# An antibody on the helices and strands of a NIPSNAP protein

The surface this antibody covered on its target, a bacterial NIPSNAP family protein, combined a helical face with neighboring strands. Along the helical part, hydrophobic side chains and small alanines lay among glutamates and arginines. The strands added more charge and further room for nonpolar contact.

Target sequence: MIVEMREYTLHAGKVPEYLRLYEREGLAIQREILGCMVGYYATEVGPAVNQVVHLWAYDSFEDRLRRRAKLAEHPGWQAYVQKMRPMLAAQSNRLMRPAPFFEEELRP

Starting antibody Fv: VH: QVQLVQSGAEVKKPGASVKVSCKASGYIFGDFIFNWVRQAPRQGLEWMGMIVFQFGYPRYAQKFKDRVTMTRDTSTSTVYMELSSLRSEDTAVYYCARNDLDGFPYNFDYWGQGTLVTVSS VL: DIVMTQTPLSLSVTPGQPASISCRSSESLLSSNGNNYLYWYLHKPGQPPQLLIYLASNRFSGVPDRFSGSGSGTDFTLKISRVEAEDVGVYYCMQNLDFTLTFGGGTKVEIK

This is the structural model for those sequences.
């Protein structure tokens, strides 16, 4: 099992609009196709005030590659990405392994 | 605007290796796949493999998997393809091409200019 | 690797007439999820390959509706209902069943 942490830096003041757009047009699609949302957060207090962090679990690198490609080919997701990308100023990704005591909680 | 700039043409003898670089310039961030595709003289396109840039995870075509290595350097936004044990049939133009894994992964949105590799005895 | 065989190798078409290109794979491209992992590209000299059709039958954004894809399993067809001058180039089918891509040999389309 691997966990991807995705950090999106939005343009100043865009986080509320981003989250509303995501909930309306992207959330259901992404949750269904990727399968395991570990968490989805925005900065409450800190130096990265325009940042959203979200985490996804996959069975393997191959599972991640397949699921993300399937997501990208979805027409509703394509439409969402076209609206979302102008809000995005930067992105950073990290792949991690869950700690052994937490991995059991990520299993369905 | 993103631009992929490849290293220059190379002439090699059979049995040697070649390492081609592909440097991305301009504003680039996100989750990208870089592919290596070659075209031999008067031939079609042939996929050699790809690398997931962010993580350095490669996949190779079966035909090349024992002779090809794909790597990347995140600090210079550069990907590399190394092909060993060269033969005359490896004479081709070698291209790097990018998919945006967060966009549409099989729309190759940017291509390098190509690198001619000539293998002759 | 999955072998992709395209026919014909070239087409010479009168403008406004239909064209049809066949692609056959050595293995089924139909996944258990019901999708056929077959893609069509147009490669014009001096330009990047352009995606036309994804998952066998879906037109990519901005592709004219005179282009259509059909087929399932091992046999696929790209049709151009009325060939125009801008449609000249080399057409490739490509499979991506397991993220090890294979291109067909290409079909050159030219105006008669």
């Amino acid at each position: 099992m691997i966990v991807e942490m995705r950090e999106y830096t939005l343009h100043a003041g865009k986080v509320p609009e981003y989250l509303r757009l995501y909930e309306r047009e992207g959330l259901a699609i992404q949750r269904e196709i990727l399968g395991c949302m570990v968490g989805y957060y925005a900065t409450e207090v800190g130096p990265a005030v325009n940042q959203v962090v979200h985490l996804w679990a996959y069975d393997s690198f191959e599972d991640r590659l397949r699921r993300r490609a399937k997501l990208a080919e979805h027409p509703g997701w394509q439409a969402y990405v076209q609206k979302m990308r102008p809000m995005l100023a930067a992105q950073s990704n990290r792949l991690m392994r869950p700690a052994p005591f937490f991995e059991e909680e990520l299993r369905p | 605007q993103v631009q992929l700039v490849q290293s220059g043409a190379e002439v090699k003898k059979p049995g040697a290796s070649v390492k081609v670089s592909c440097k991305a310039s301009g504003y680039i961030f996100g989750d990208f796949i870089f592919n290596w595709v070659r075209q031999a003289p008067r031939q079609g396109l042939e996929w050699m493999g790809m690398i997931v840039f962010q993580f350095g995870y490669p996949r190779y075509a079966q035909k090349f998997k024992d002779r090809v290595t794909m790597t990347r350097d995140t600090s210079t936004s550069t990907v590399y393809m190394e092909l060993s044990s060269l033969r005359s049939e490896d004479t081709a133009v070698y291209y790097c091409a990018r998919n945006d894994l967060d966009g549409f992964p099989y729309n190759f949105d940017y291509w390098g200019q190509g690198t001619l590799v000539t293998v002759s005895s | 690797d999955i072998v992709m065989t395209q026919t014909p190798l070239s087409l010479s078409v009168t403008p406004g007439q239909p064209a049809s290109i066949s692609c056959r794979s050595s293995e089924s491209l139909l996944s258990s999820n019901g999708n056929n992992y077959l893609y069509w590209y147009l490669h014009k000299p001096g330009q990047p390959p352009q995606l036309l059709i994804y998952l066998a039958s879906n037109r990519f954004s901005g592709v004219p509706d005179r282009f259509s894809g059909s087929g399932s399993g091992t046999d696929f067809t790209l049709k151009i209902s009325r060939v125009e001058a801008e449609d000249v180039g080399v057409y490739y089918c490509m499979q991506n069943l397991d993220f090890t891509l294979t291109f067909g040999g290409g079909t050159k389309v030219e105006i008669k």

Every structure and every effect on binding described here came from computation, with nothing measured in an experiment. The prefixes H: and L: mark the antibody's heavy and light chains, and residues without a prefix belong to the target. Numbering runs sequentially along each chain.

In the starting model, H:F29 lay across L88, A89, A90 and Q91, while H:F55 reached from helical F61 to strand residue L95. Salt bridges tied H:D31, H:D100 and H:D102 to target arginines, and H:R59 to E62. Each trial made substitutions in the best design so far, called the current lead, and was compared with it.

## The first heavy loop and the light-chain margin

Trial 1, H:G30→S + L:D98→Y, scored far below the starting design. The CDR-H1 glycine had only grazed Q91, as the CDR-L3 aspartate had R66. The variant could not be placed reliably on the target, so there were no new contacts to inspect. Lost backbone freedom or lost charge might have mattered, but the trial could not separate them.

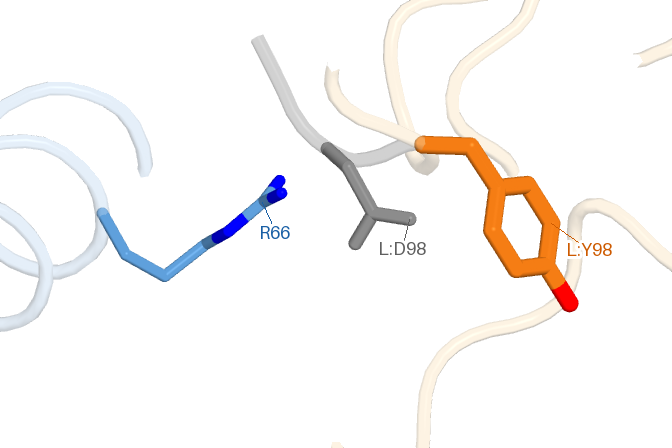
L:D98→Y near R66, with the variant laid onto the earlier pose; in close-ups, old side chains are gray, new ones orange and target residues blue. Each close-up shows one of several predicted models, with close polar atoms joined by dashes; the discussion ignores those that don't recur across predictions.

In trial 2, L:F60→A came out about level in the prediction and was not kept. Neither side chain at this CDR-L2 position made steady contact with the target, which probably explains why the ring was dispensable. Elsewhere, H:Y57 lost its hydrogen bond to E62 without an evident net cost.

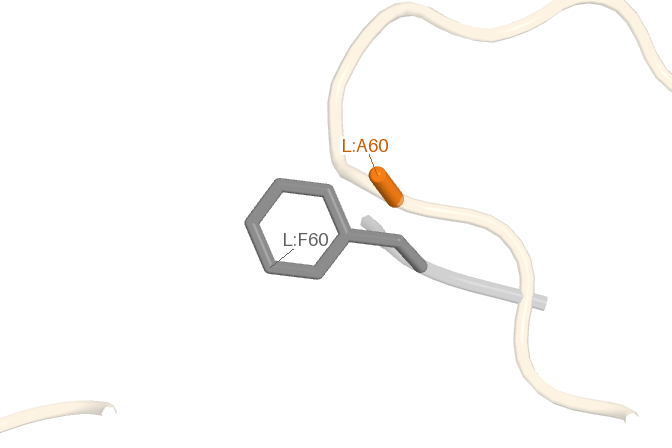
L:F60→A, with the old binder laid onto the new pose and no target residue close enough to draw.

## The helix end at E73

With H:Y106→K + L:Y37→F, trial 3 was predicted to bind more tightly and became the current lead. Both tyrosines had merely brushed E73. The new lysine in CDR-H3 formed a salt bridge with that glutamate, and the CDR-L1 phenylalanine, lacking the hydroxyl, settled against it. H:Q54 also gained a hydrogen bond to the backbone of N93. Charge pairing, closer packing or both could have supplied the gain.

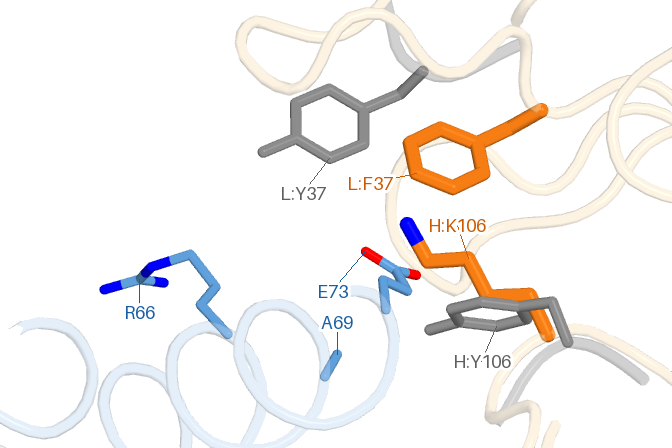
H:Y106→K + L:Y37→F, shown with R66, A69 and E73.

## The arginines facing the heavy chain

Trial 4 combined H:I33→Q + H:M50→L + H:F55→D + H:D102→A and came out far behind in the prediction, with no trustworthy binding geometry. H:I33 and H:M50 had only skimmed L65. H:F55, however, had rested on R64, N93, R94 and L95, and H:D102 had formed salt bridges with R6 and R68. The variant thus gave up a broad aromatic contact and a well-paired charge together, and neither could be blamed alone.

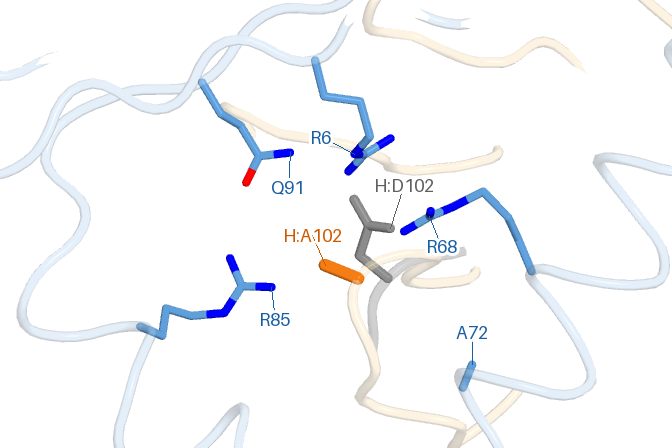
H:D102→A among R6, R68, A72, R85 and Q91.

Trial 5 made the single substitution H:D102→V, which scored far below the current lead. Besides its salt bridges, this CDR-H3 aspartate had hydrogen-bonded to Q91 and, through its backbone, to R85. With valine, no dependable complex emerged. A branched, nonpolar side chain cannot balance arginine's charge, so the isolated result suggested that the carboxylate anchored the loop.

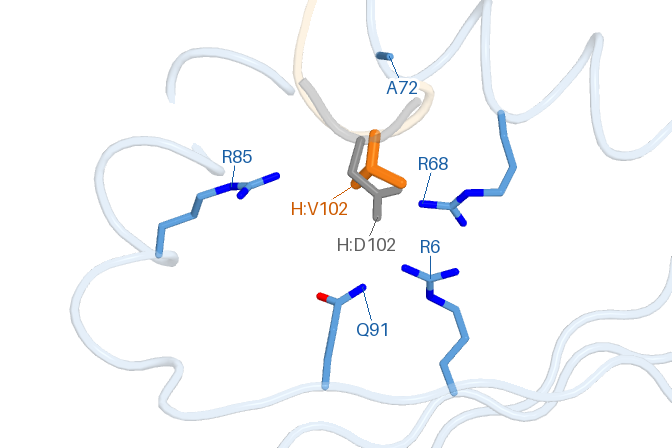
H:D102→V, shown with R6, R68, A72, R85 and Q91.

## Along the helix and around its edges

Trial 6, H:R59→Y + H:G103→R + L:N33→I + L:N35→Q, was predicted to bind far more weakly. Beforehand, H:R59 had paired with E62, H:G103 had lain lightly against A72 and R85, L:N33 had contacted K70, and L:N35 had just reached E73. The variant's position was too uncertain to interpret. Removing a salt bridge and adding positive charge near R85 were both plausible liabilities.

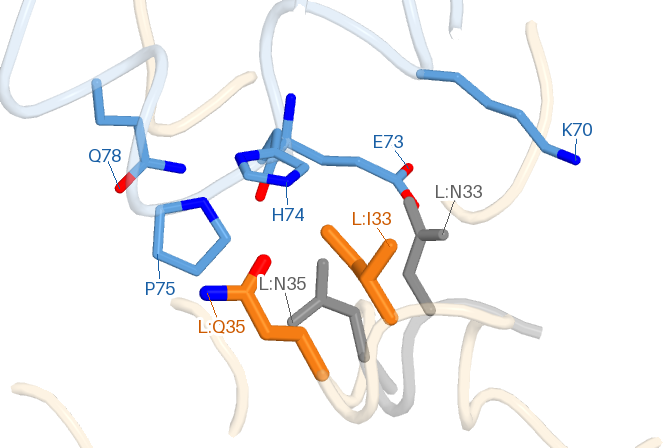
L:N33→I + L:N35→Q beside K70, E73, H74, P75 and Q78.

H:I28→T, in trial 7, scored above the current lead and was carried forward. Neither isoleucine nor threonine at this CDR-H1 position held a steady contact with the target. A smaller, more polar residue may suit a site outside the interface, but the contacts did not explain the improvement.

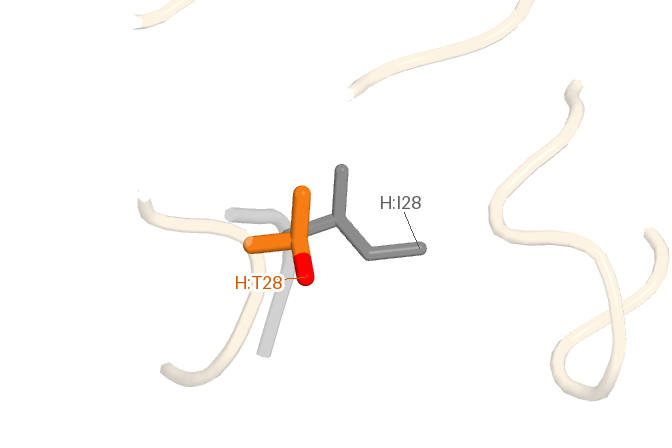
H:I28→T, with no target residue near enough to be drawn.

Trial 8 introduced H:I33→Y + H:F55→I + H:L101→Y + H:G103→K and came out behind in the prediction. H:Y33 pressed more fully on L65, and H:Y101 hydrogen-bonded to the backbone of R64. But H:I55 lost the phenylalanine's reach to N93 and R94, while H:K103 put a positive charge against R85. Lost strand coverage and repulsion may have outweighed the additions, which also included H:F104 meeting A72 and E73.

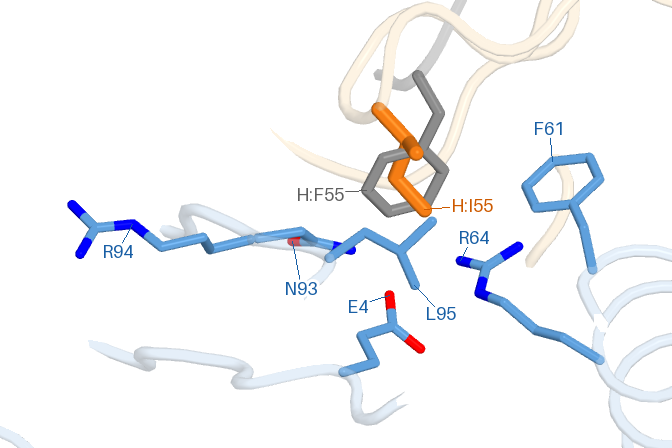
H:F55→I among E4, F61, R64, N93, R94 and L95.

## From the strands to the helical alanines

In trial 9, H:F29→Y + H:D31→S + H:R59→Y + H:G103→Y scored far below the current lead. The set added a hydroxyl to the ring covering L88 through Q91, removed the charges that paired with R6, R64 and E62, and replaced a glycine with a bulky ring. Any of these might have disrupted the interface, and no reliable model of the complex was available to tell them apart.

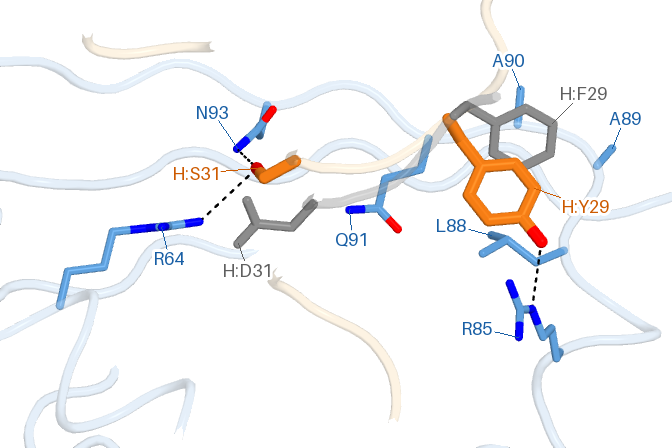
H:F29→Y + H:D31→S, shown with R64, R85, L88, A89, A90, Q91 and N93.

Trial 10, H:D31→E + H:N99→L + H:K106→F + L:N33→L, was predicted to bind far more tightly, and all four substitutions entered the current lead. By this stage H:K106 had no longer been holding its salt bridge to E73, or any steady contact. Phenylalanine in its place lay over A69 and A72, whose small side chains leave room for a ring against the helix. L:L33 kept the asparagine's contact with E73 and extended to H74. H:E31 paired with R64 but not R6, and remained near the like-charged E4. Position H:99 made no steady contact before or after.

Elsewhere, H:V52 gained contact with F61 and H:F104 with E73, while H:F55 drew away from R64 and N93 and H:D100 lost its salt bridge to R85. Better nonpolar packing seemed to outweigh the lost charge pairs, although no single substitution could take the credit.

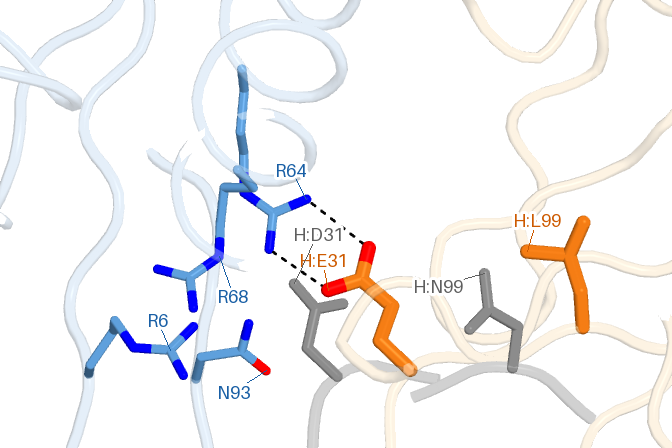
H:D31→E + H:N99→L, shown with R6, R64, R68 and N93.

## CDR-L1 and CDR-H2 at opposite ends of the helix

With L:N35→Y, trial 11 scored below the current lead. The asparagine had been donating a hydrogen bond to E73, whereas tyrosine simply leaned on the glutamate. Since nothing else was substituted, a compact, well-aimed donor appeared to be worth more here than a larger surface.

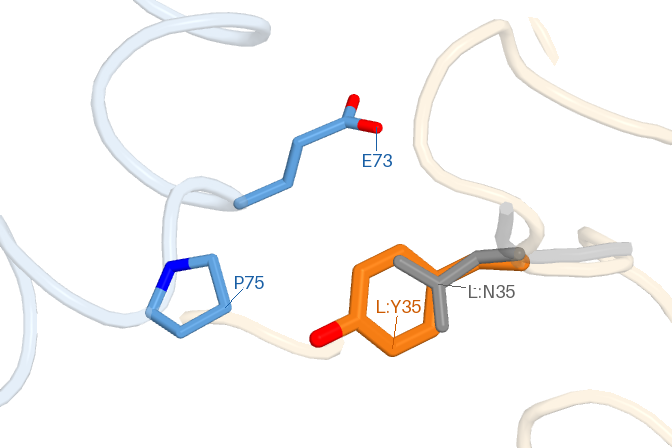
L:N35→Y next to E73 and P75.

Trial 12 brought together H:E31→D + H:Y57→N + L:S32→T + L:F37→W and came out far behind in the prediction. H:Y57 had covered F61 and hydrogen-bonded to E62, H:E31 had paired with R64, L:F37 had rested on E73, and L:S32 had scarcely reached K70. The variant found no convincing placement. Aspartate at H:31 had been compatible with earlier complexes, which cast some suspicion on the aromatic replacements without isolating either.

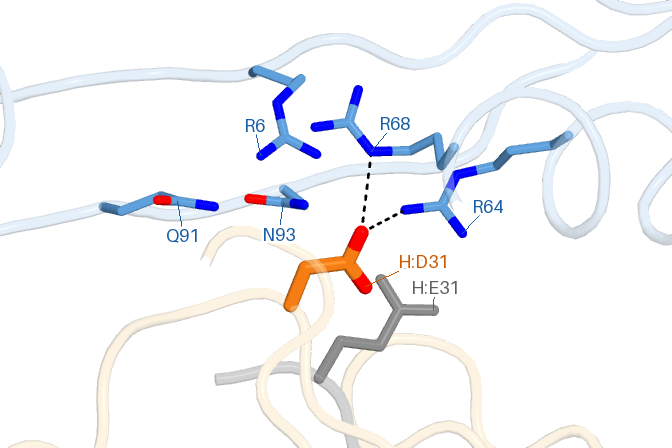
H:E31→D among R6, R64, R68, Q91 and N93.

In trial 13, H:Q54→D + L:F99→L + L:L101→V was predicted to bind more tightly and became the current lead. The substituted residues' own contacts did not explain why. H:D54 gave up the glutamine's hydrogen bond to N93, L:L99 only brushed L65 and A69 where phenylalanine had sat against A69, and position L:101 stayed clear of the target. However, H:V52 and H:Y57 gained contact with L65 as H:L101 lost it, and H:F55 returned to N93. The smaller side chains may have let CDR-H2 settle more closely.

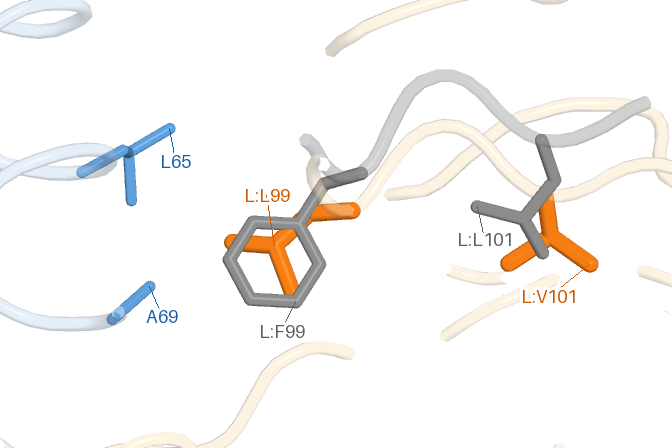
L:F99→L + L:L101→V, shown with L65 and A69.

Trial 14, H:D54→S + H:Y57→N + H:F106→L + L:S32→Y, was predicted to bind more weakly. H:N57 still met F61 but lost the tyrosine's contacts with L65 and E62, including the hydrogen bond. H:L106 covered A72 but not A69, and H:S54 only grazed N93. L:Y32 lay against K70 and E73 and hydrogen-bonded to the K70 backbone, while neighboring L:L33 left H74. Removing the heavy-chain rings probably cost more than the new tyrosine returned.

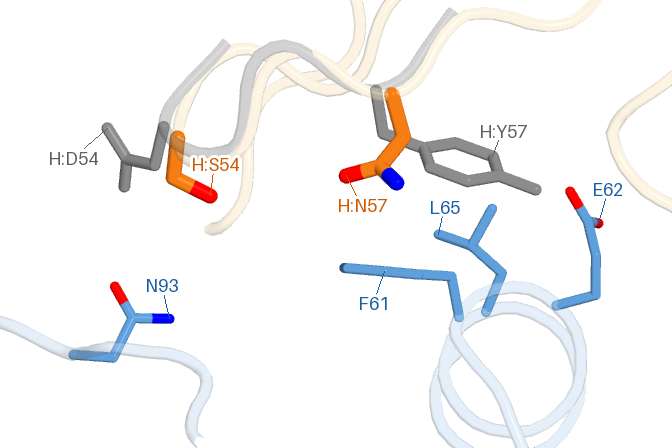
H:Y57→N + H:D54→S beside F61, E62, L65 and N93.

L:S31→Y + L:N35→S, in trial 15, scored far below the current lead. Both original residues had hydrogen-bonded to E73. The tyrosine instead rested on K70 and E73, the short serine hardly reached the glutamate, and H:F104 lost contact with A72 and E73. Salt bridges returned from H:E31 and H:D102 to R6, and from H:D100 to R85, but apparently could not compensate for the disruption around E73.

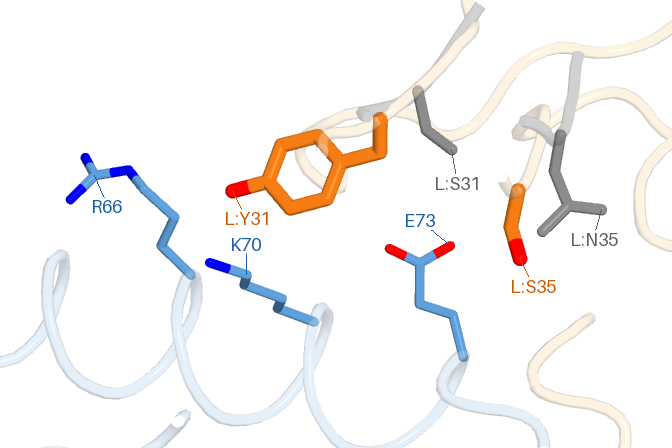
L:S31→Y + L:N35→S, shown with R66, K70 and E73.

## The whole interface

The best design came from trial 13. It was predicted to bind far more tightly than the start, with a confidently modelled interface, and carried H:I28→T + H:D31→E + H:Q54→D + H:N99→L + H:Y106→F + L:N33→L + L:Y37→F + L:F99→L + L:L101→V.

Final antibody Fv: VH: QVQLVQSGAEVKKPGASVKVSCKASGYTFGEFIFNWVRQAPRQGLEWMGMIVFDFGYPRYAQKFKDRVTMTRDTSTSTVYMELSSLRSEDTAVYYCARLDLDGFPFNFDYWGQGTLVTVSS VL: DIVMTQTPLSLSVTPGQPASISCRSSESLLSSLGNNFLYWYLHKPGQPPQLLIYLASNRFSGVPDRFSGSGSGTDFTLKISRVEAEDVGVYYCMQNLDLTVTFGGGTKVEIK

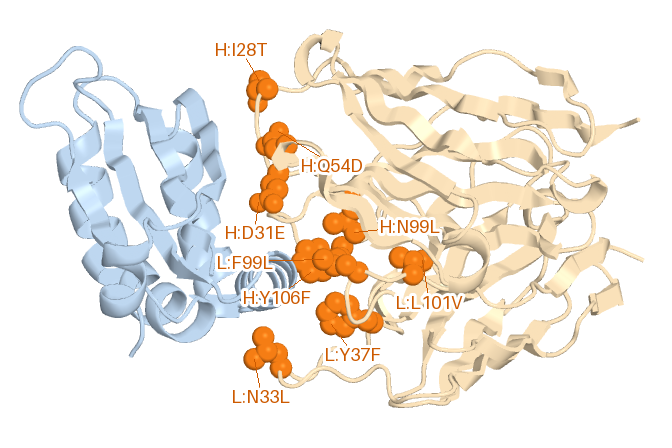
The final complex, with the target pale blue, the binder pale orange and side chains that differ from the start as orange spheres.

The predictions favored broad hydrophobic coverage of this target. H:F29 covered L88 through Q91, H:F55 spanned F61 and the strand around R94, and H:V52 and H:Y57 shared F61 and L65. Farther along the helix, H:L101, H:F104 and H:F106 covered the patch formed by A69 and A72. Variants that removed the ring at H:55 or H:57 fell behind, though always with other substitutions present.

They also favored particular polar partners. Single substitutions gave the clearest support to an acid at H:102, facing R68, and a compact hydrogen-bond donor at L:35, facing E73. L:S31 also hydrogen-bonded to E73, with nonpolar L:L33 and L:F37 alongside, while acidic H:E31 and basic H:R59 matched R64 and E62.

The changes to avoid, by these predictions, were making H:102 nonpolar and trading the E73 hydrogen bonds for bulk. Less certainly, they argued against enlarging H:G103 near R85 or removing the charge at H:59. Extra salt bridges alone did not ensure tighter predicted binding: the favored design kept rings against the helix and strands, with short polar side chains aimed at E73.